Researcher: The target is the host attachment protein from Marinilabiliales, possibly a single domain of it: MKISKKKLGVWMDHTIAHIIEINKNTITSKTIESLSLQGENQNFGKDESLKHNTEKGELSEFFKRLREVIKDYSEVILFGPTNAKIELHNLLKEDSHFNNIKIDTETADNLTENQMHAFVKEHFENNINCI

The starting minibinder is: MSERYKKYRAKAERAARYGGLANMMERIARHLAEEHGRDPRYAEVRRRHRALIAEARRVPAGDRPARRRIWRRLLRILDEYERIEAAQ

Structure prediction before any mutation:
Amino acid sequence: MKISKKKLGVWMDHTIAHIIEINKNTITSKTIESLSLQGENQNFGKDESLKHNTEKGELSEFFKRLREVIKDYSEVILFGPTNAKIELHNLLKEDSHFNNIKIDTETADNLTENQMHAFVKEHFENNINCI
Amino acid sequence: MSERYKKYRAKAERAARYGGLANMMERIARHLAEEHGRDPRYAEVRRRHRALIAEARRVPAGDRPARRRIWRRLLRILDEYERIEAAQ
């Protein structure tokens, strides 16, 4: 079994996640958006009759995509302004495949990409997770 | 300055910069209450701490100067906690 020492930061709310990977001397990032956010940006009028249940399914799929990303890391910090990070963390606790991954959560504002990178770098460099 | 209070100050500074200051202040207050319990020497500083948390929750997300003023007042509260603890 390969044990990855890779570290991940995820800034998220219920509709978008910024995935921030730290690999030694590099920081890379990308975004994952829920289908609800993508639909609002791409297809006006196509599914305007859709009911509230579509949002629940879209959130579940969004969390599934985040879970697939998180599984490859040894340490993860979830941060952001809403309870989405706590909801995701609770789902991951139910899955034994994640038992060996250290996952922390922390409240943060809407941040710029540079602020998100700085936040993640400081989190893993300063070992400030003992509170 | 003890290592525990250094950590509180570092987390508070980070929260002042990135947000979540009120939540971080509340986490710190909870840890201090667990450590000092019902000790009456801390009653006034605990009251000031909780009042400041309430103020912090009312600061708009974009008002960075107000958030920095809250942070500086928290540092004074932490100084008072540490001074009372050291006087034992």
């Amino acid at each position: 079994m390969k044990i990855s020492k890779k570290k991940l930061g995820v800034w998220m709310d219920h509709t978008i996640a910024h995935i921030i990977e730290i690999n030694k001397n590099t920081i890379t990032s990308k975004t994952i958006e829920s289908l609800s956010l993508q639909g609002e940006n791409q297809n006006f009028g196509k599914d305007e009759s859709l009911k509230h249940n579509t949002e629940k399914g879209e959130l579940s799929e969004f969390f599934k995509r985040l879970r697939e990303v998180i599984k490859d890391y040894s340490e993860v910090i979830l941060f952001g302004p809403t309870n989405a990070k706590i909801e995701l963390h609770n789902l991951l606790k139910e899955d034994s495949h994640f038992n060996n991954i250290k996952i922390d959560t922390e409240t943060a504002d809407n941040l710029t990409e540079n602020q998100m990178h700085a936040f993640v770098k400081e989190h893993f460099e300063n070992n400030i997770n003992c509170i | 300055m003890s290592e525990r209070y250094k950590k509180y100050r570092a987390k508070a500074e980070r929260a002042a910069r990135y947000g979540g200051l009120a939540n971080m202040m509340e986490r710190i207050a909870r840890h201090l209450a667990e450590e000092h319990g019902r000790d009456p020497r801390y009653a006034e500083v605990r009251r000031r701490h909780r009042a400041l948390i309430a103020e912090a929750r009312r600061v708009p997300a974009g008002d960075r100067p107000a958030r920095r003023r809250i942070w500086r007042r928290l540092l004074r509260i932490l100084d008072e906690y540490e001074r009372i603890e050291a006087a034992q």

Modeller: All structures and binding effects here are computed, and none has been tested experimentally.

Researcher: The first variant is Ala10Phe + Tyr18Phe, in the binder's first helix. Ala10 has no lasting contact. Tyr18 lies against target Leu111, Gln115, Ala118 and Phe119, hydrogen bonds to Glu122, and pairs its backbone with Asp109.

Modeller: The pair is predicted to boost binding and becomes the parent sequence. Phe18 keeps the backbone bond and the largely nonpolar patch, giving up Glu122, while Phe10 reaches target Glu122 and Asn126. Binder Arg14 loses a backbone bond to Phe119. The hydroxyl seems dispensable and the added ring may bury more surface, though neither substitution is isolated.

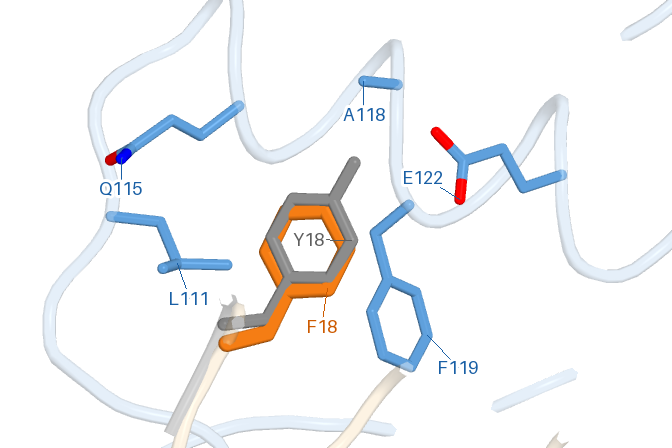
Tyr18Phe beside target Leu111, Phe119 and Glu122, with the old side chain gray, the new one orange and target residues blue. Only one of the repeated predictions is pictured each time, with dashes for its possible hydrogen bonds; a bond that most other predictions lack is treated as absent in the text.

Researcher: What about Gly20Ala + Arg67Lys? Loop residue Gly20 grazes target Thr107 and Asp109, and Arg67, in helix four, forms a salt bridge with Asp109.

Modeller: Computed binding goes down sharply, and no reliable complex emerges. Both substitutions look conservative, but the loop may need glycine's backbone freedom, and lysine may not reproduce arginine's reach.

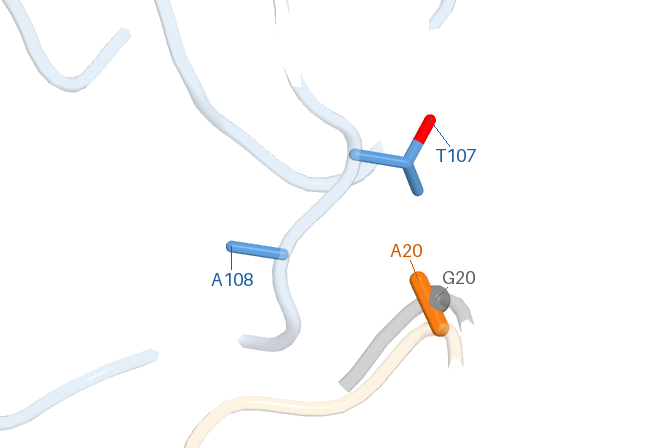
Gly20Ala near target Thr107 and Ala108.

Researcher: And Asn23Asp + Met25Ala + Arg76Ala? Asn23, in helix two, hydrogen bonds to target Thr107; the others have no regular partner.

Modeller: This variant outperforms in silico and is carried forward. Asp23 holds the same bond and rests against Thr107, while both alanines stay off the target. A carboxylate suits a threonine hydroxyl, but such similar contacts leave the gain unexplained.

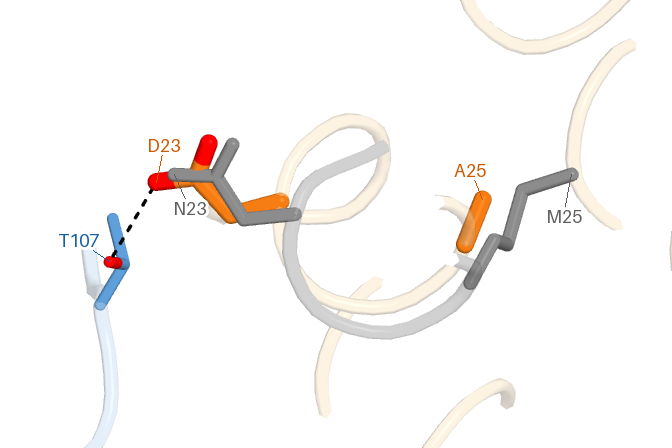
Asn23Asp and Met25Ala, with target Thr107.

Researcher: Next is Arg17Asn + Phe18Lys. Arg17 forms a salt bridge with target Glu122, and Phe18 covers the patch around Leu111 and Phe119.

Modeller: It is a much poorer predicted binder, with no trustworthy placement. Lysine would bring charge onto a greasy surface, and asparagine cannot supply the salt bridge, so both are plausible costs.

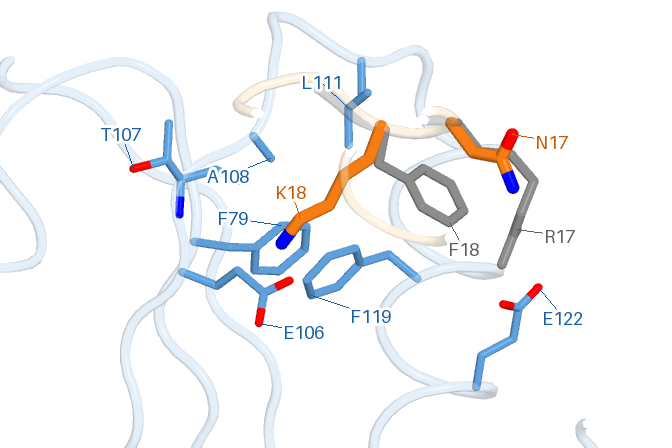
Phe18Lys and Arg17Asn laid onto the parent's pose, near target Leu111, Phe119 and Glu122.

Researcher: How does Phe10Tyr + Arg17Leu + Gly19Pro fare? Phe10 touches target Asn126, Arg17 pairs with Glu122, and loop residue Gly19 brushes Thr107 through Asp109.

Modeller: It underperforms badly in silico, and its position is uncertain. Leucine removes the charge facing Glu122, and proline could distort the turn after Phe18. Tyrosine's share is unknown.

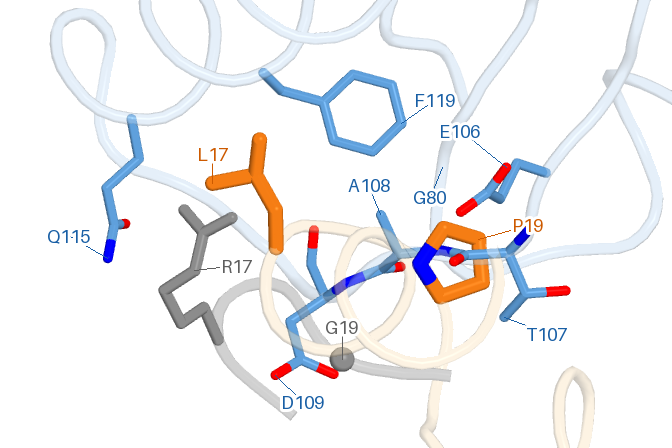
Gly19Pro and Arg17Leu overlaid on the parent's pose, near target Thr107, Asp109 and Phe119.

Researcher: Consider Phe10Tyr + Asp23Thr + Arg67Tyr. The old residues meet target Asn126, Thr107 and Asp109, respectively.

Modeller: The combination is predicted to diminish binding greatly. Tyr10 gains hydrogen bonds to Glu122 and Asn126, but Thr23 touches Thr107 without bonding, and Tyr67 only skims Asp109. Binder Lys11 also loses its salt bridge to target Glu106, while Arg14 trades His123 for Glu122. The lost polar pairings probably outweigh the new ones.

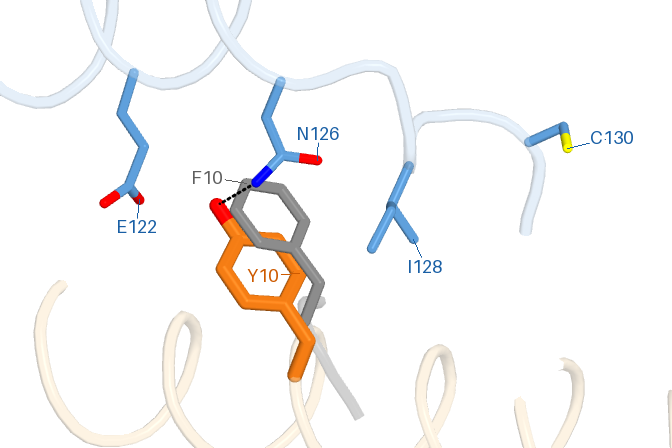
Phe10Tyr among target Glu122, Asn126 and Ile128.

Researcher: What happens with Lys11His + Arg14Tyr? Both old residues form salt bridges with target Glu106, and Arg14 also lies against Phe119 and bonds to His123.

Modeller: Computed binding drops steeply, leaving no dependable pose. Glu106 likely needs long, positive partners, and these rings offer little or no charge.

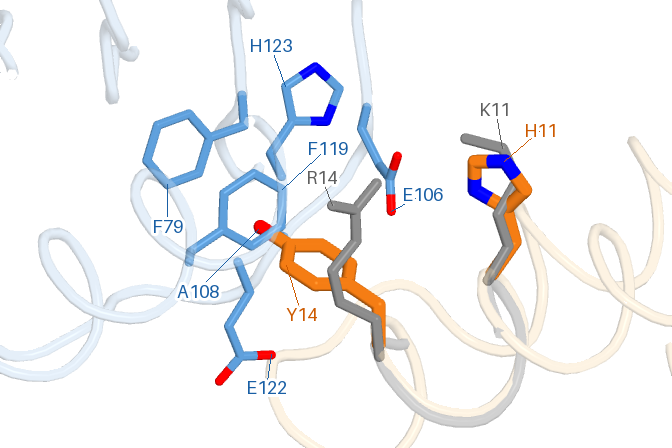
Arg14Tyr and Lys11His laid onto the parent's pose, near target Glu106, Phe119 and His123.

Researcher: And Arg14Ile + Arg27Gln? Arg14 links target Glu106, Phe119 and His123, while Arg27, in helix two, bonds to the backbone of Thr105.

Modeller: That is a far poorer predicted binder. Ile14 rests on Phe119 and Glu122 without the salt bridge or hydrogen bond, and Gln27 merely grazes target Ile131. Binder Met24 also leaves Glu106. Nonpolar contact apparently cannot replace the arginines' polar links.

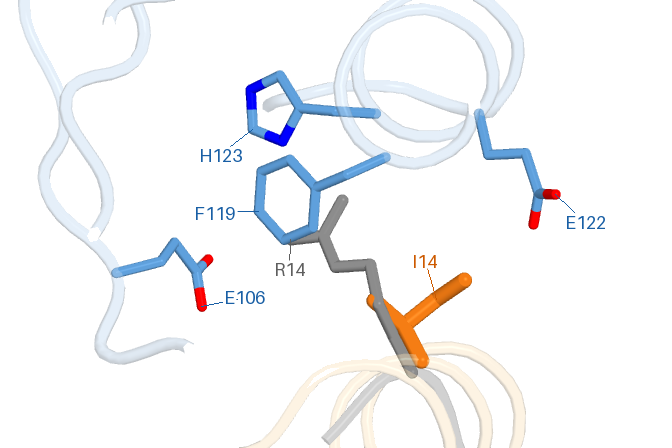
Arg14Ile facing target Glu106, Phe119, Glu122 and His123.

Researcher: Take Phe18Ile + Gly19Gln + Arg67Leu. Phe18 covers the target's nonpolar patch, Gly19 skirts its Asp109 loop, and Arg67 pairs with Asp109.

Modeller: Computed binding falls a long way, with no credible docking. Branched isoleucine may cover the patch less well than a flat ring, glutamine may crowd the turn, and leucine cannot form a salt bridge.

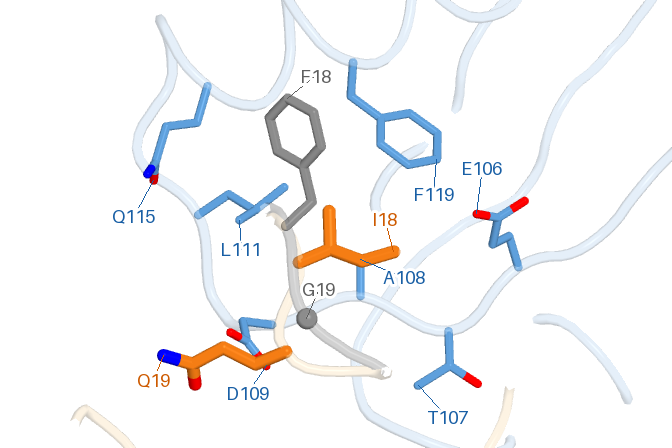
Phe18Ile and Gly19Gln overlaid on the parent's pose, near target Asp109, Leu111 and Phe119.

Researcher: What of Lys11Asn + Arg17Val + Phe18Ile? Lys11 and Arg17 pair with target Glu106 and Glu122, and Phe18 sits against Leu111 and Phe119.

Modeller: It underperforms heavily in silico, and the binder cannot be placed with confidence. Removing positive charges from an acidic surface could explain this, so isoleucine's own effect remains unclear.

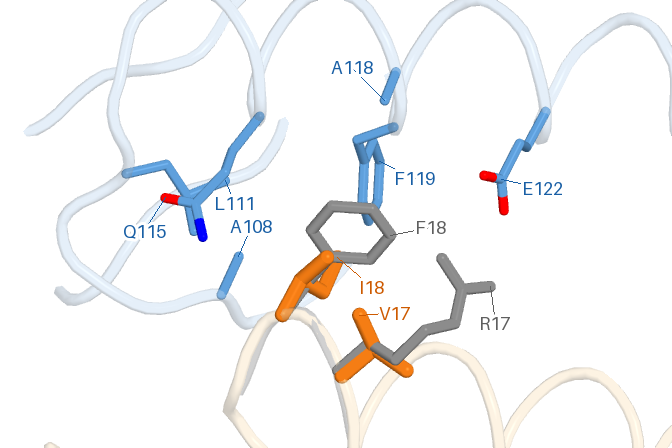
Phe18Ile and Arg17Val laid onto the parent's pose, beside target Leu111, Phe119 and Glu122.

Researcher: Then Phe10Met + Arg17Asn, where Phe10 touches target Asn126 and Arg17 pairs with Glu122?

Modeller: Computed binding goes down. Met10 still touches Asn126, but Asn17 has no stable contact, making the missing salt bridge the likelier cause. Asn17 allows a modelled complex here, which suggests Lys18 contributed to the earlier, larger loss.

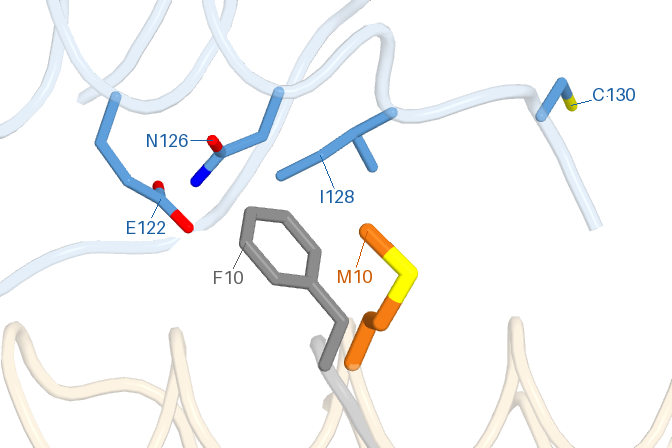
Phe10Met near target Glu122, Asn126 and Ile128.

Researcher: How about Arg14Trp + Arg17Tyr? These arginines form salt bridges with target Glu106 and Glu122, respectively.

Modeller: They are predicted to diminish binding severely, and no convincing arrangement appears. Although target Phe119 is nearby, bulky neutral rings probably fit poorly and leave the glutamates short of partners.

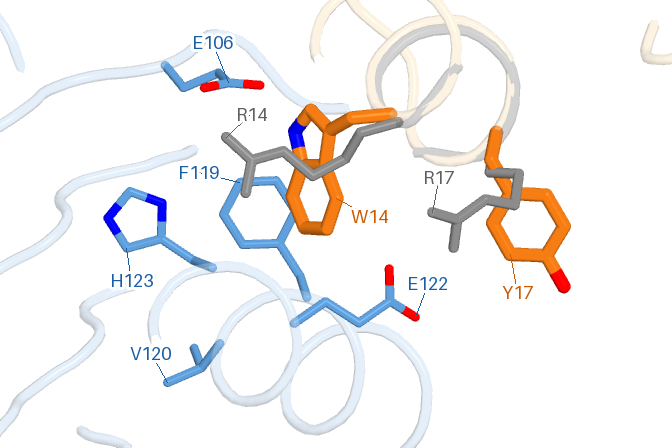
Arg14Trp and Arg17Tyr overlaid on the parent's pose, near target Glu106, Phe119 and Glu122.

Researcher: And Arg17Asn + Asp23Ser? Arg17 pairs with target Glu122, and Asp23 hydrogen bonds to Thr107.

Modeller: This is a much poorer predicted binder. Neither new residue holds a contact, and binder Met24 leaves target Glu106, although Arg27 gains a salt bridge there. The loss exceeds that of Phe10Met + Arg17Asn, hinting that serine is too short to hold Thr107.

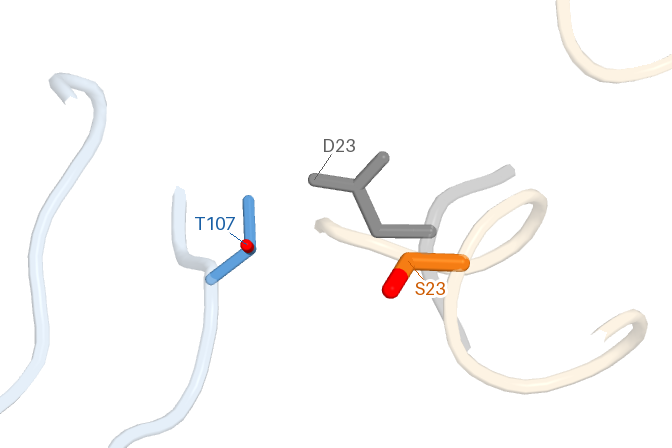
Asp23Ser opposite target Thr107.

Researcher: Next comes Ala16Leu + Ala51Arg, in helices one and three. Neither alanine has a lasting target contact.

Modeller: Computed binding goes up, making this the parent sequence. Neither new side chain engages the target, but binder Lys7 now touches Cys130, and Arg14 exchanges its His123 bond for a backbone bond to Phe119 and a salt bridge with Glu122. A subtle shift of helix one might be responsible; direct contacts don't explain it.

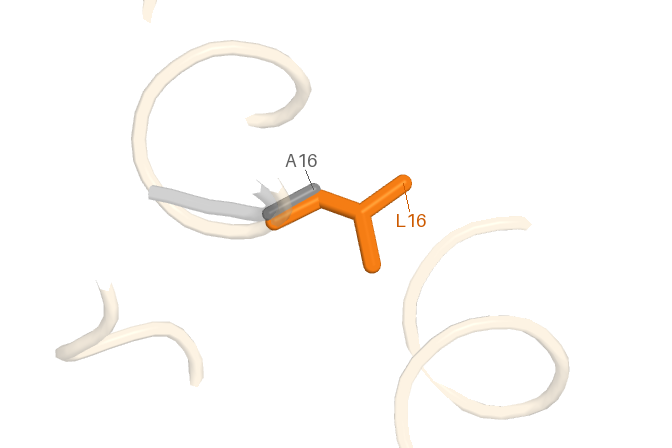
Ala16Leu, with no target residue close enough to draw.

Researcher: What about Glu3Pro + Met24Lys + His49Leu? Only Met24, in helix two, touches the target, at Glu106.

Modeller: The variant outperforms in silico and becomes the parent sequence. Lys24 keeps that contact, adding a salt bridge to Glu106 and a hydrogen bond to the Thr107 backbone. Pro3 and Leu49 stay clear. Binder Phe10 and Lys11 gain target Asn129, and Lys7 gains Ile131, while Arg14 leaves His123. Lysine's methionine-like length and charged tip make it the likeliest contributor, though it isn't isolated.

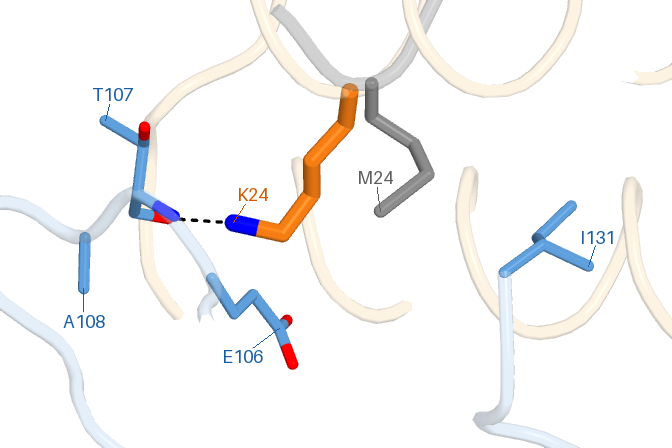
Met24Lys beside target Glu106, Thr107, Ala108 and Ile131.

Researcher: Consider His31Val + Glu34Arg + Tyr81Phe. His31, in helix two, leans on target Ile131; the others make no regular contact.

Modeller: It is predicted to diminish binding. None of the new residues holds the target, and binder Lys11 and Arg14 lose Asn129, although Phe18 picks up Gln115. Valine may be too short to support the target's tail.

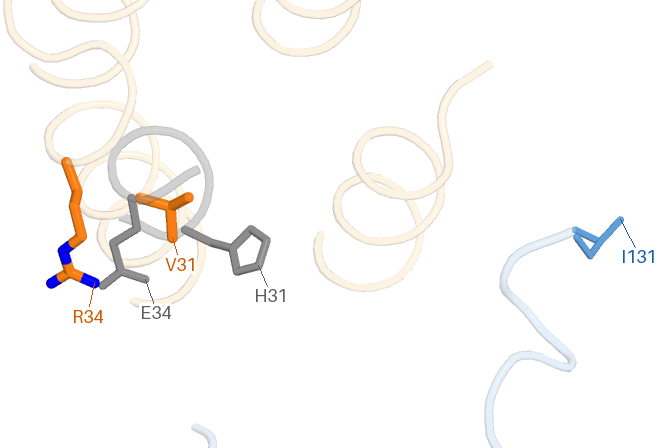
His31Val and Glu34Arg, with target Ile131.

Researcher: And Glu34Arg + Arg73Glu + Tyr81Phe, none of whose original residues steadily touches the target?

Modeller: This underperforms in silico too. The new residues remain off the interface, yet binder Lys7 and Phe10 lose target Ile128, and Lys11 loses Asn129, while Arg14 regains His123. The cause looks indirect. With His31 intact here, the shared substitutions might also account for the previous loss.

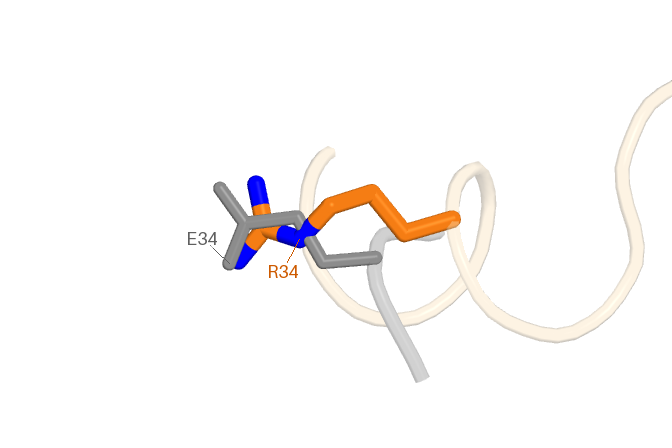
Glu34Arg, with no target residue near enough to show.

Researcher: How does Phe10Tyr + Gly19Tyr + Gly20Asn do? Phe10 now lies against target Glu122, Asn126, Ile128 and Asn129, and both glycines lightly touch Thr107 and Asp109.

Modeller: Computed binding plunges, and the pose is unresolved. Tyr10 allowed a modelled complex earlier, so suspicion falls on the loop, which may have little room for side chains.

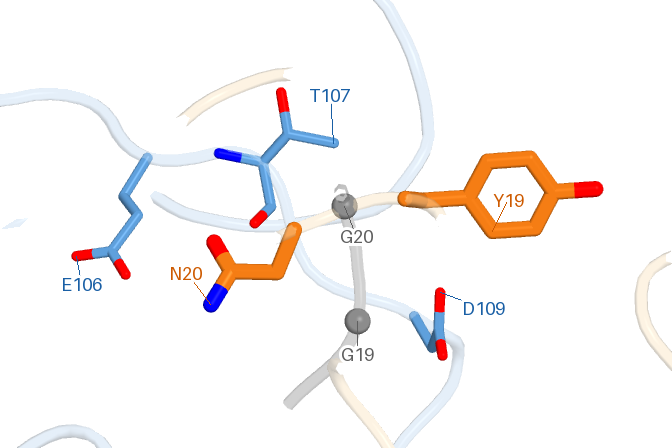
Gly19Tyr and Gly20Asn laid onto the parent's pose, near target Glu106, Thr107 and Asp109.

Researcher: What about Lys6Gln + Phe18His + Arg27Asp? Lys6 grazes target Ile128, Phe18 covers Leu111, Ala118 and Phe119, and Arg27 bonds to the backbones of Thr105 and Ile131.

Modeller: It is a far poorer predicted binder, without a reliable pose. Histidine is rather polar for that patch, and aspartate would replace a long hydrogen bond donor with negative charge near target Glu106.

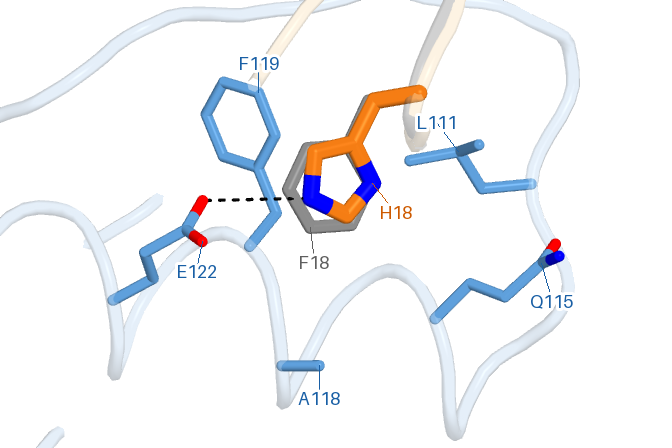
Phe18His beside target Leu111, Ala118 and Phe119.

Researcher: Which design is best overall, and what does this target want?

Modeller: The parent sequence completed by Glu3Pro + Met24Lys + His49Leu is a far better predicted binder than the start, with a confidently modelled interface: MSPRYKKYRFKAERALRFGGLADKAERIARHLAEEHGRDPRYAEVRRRLRRLIAEARRVPAGDRPARRRIWRRLLAILDEYERIEAAQ

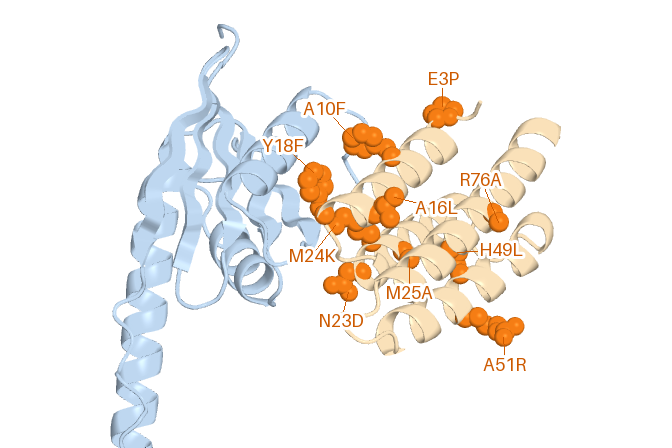
The final complex, with the target pale blue, the binder pale orange and side chains that differ from the start as orange spheres.

Modeller: The predictions favor long, positive binder side chains facing the target's acids: Lys11, Arg14 and Lys24 at Glu106, Arg14 and Arg17 at Glu122, and Arg67 at Asp109. They favor Phe18 on the target's Leu111, Ala118 and Phe119 patch, Asp23 bonding to Thr107, and Arg27 reaching the target backbone. Binder Lys7, Tyr8, Phe10 and His31 supply long or aromatic side chains along the target's tail, from Asn126 to Ile131.

Since substitutions came in groups, individual roles remain inferences. The predictions argue against neutralizing those positive charges, putting polar or branched residues at binder position 18, losing the hydrogen bond at 23, or replacing the loop glycines at 19 and 20.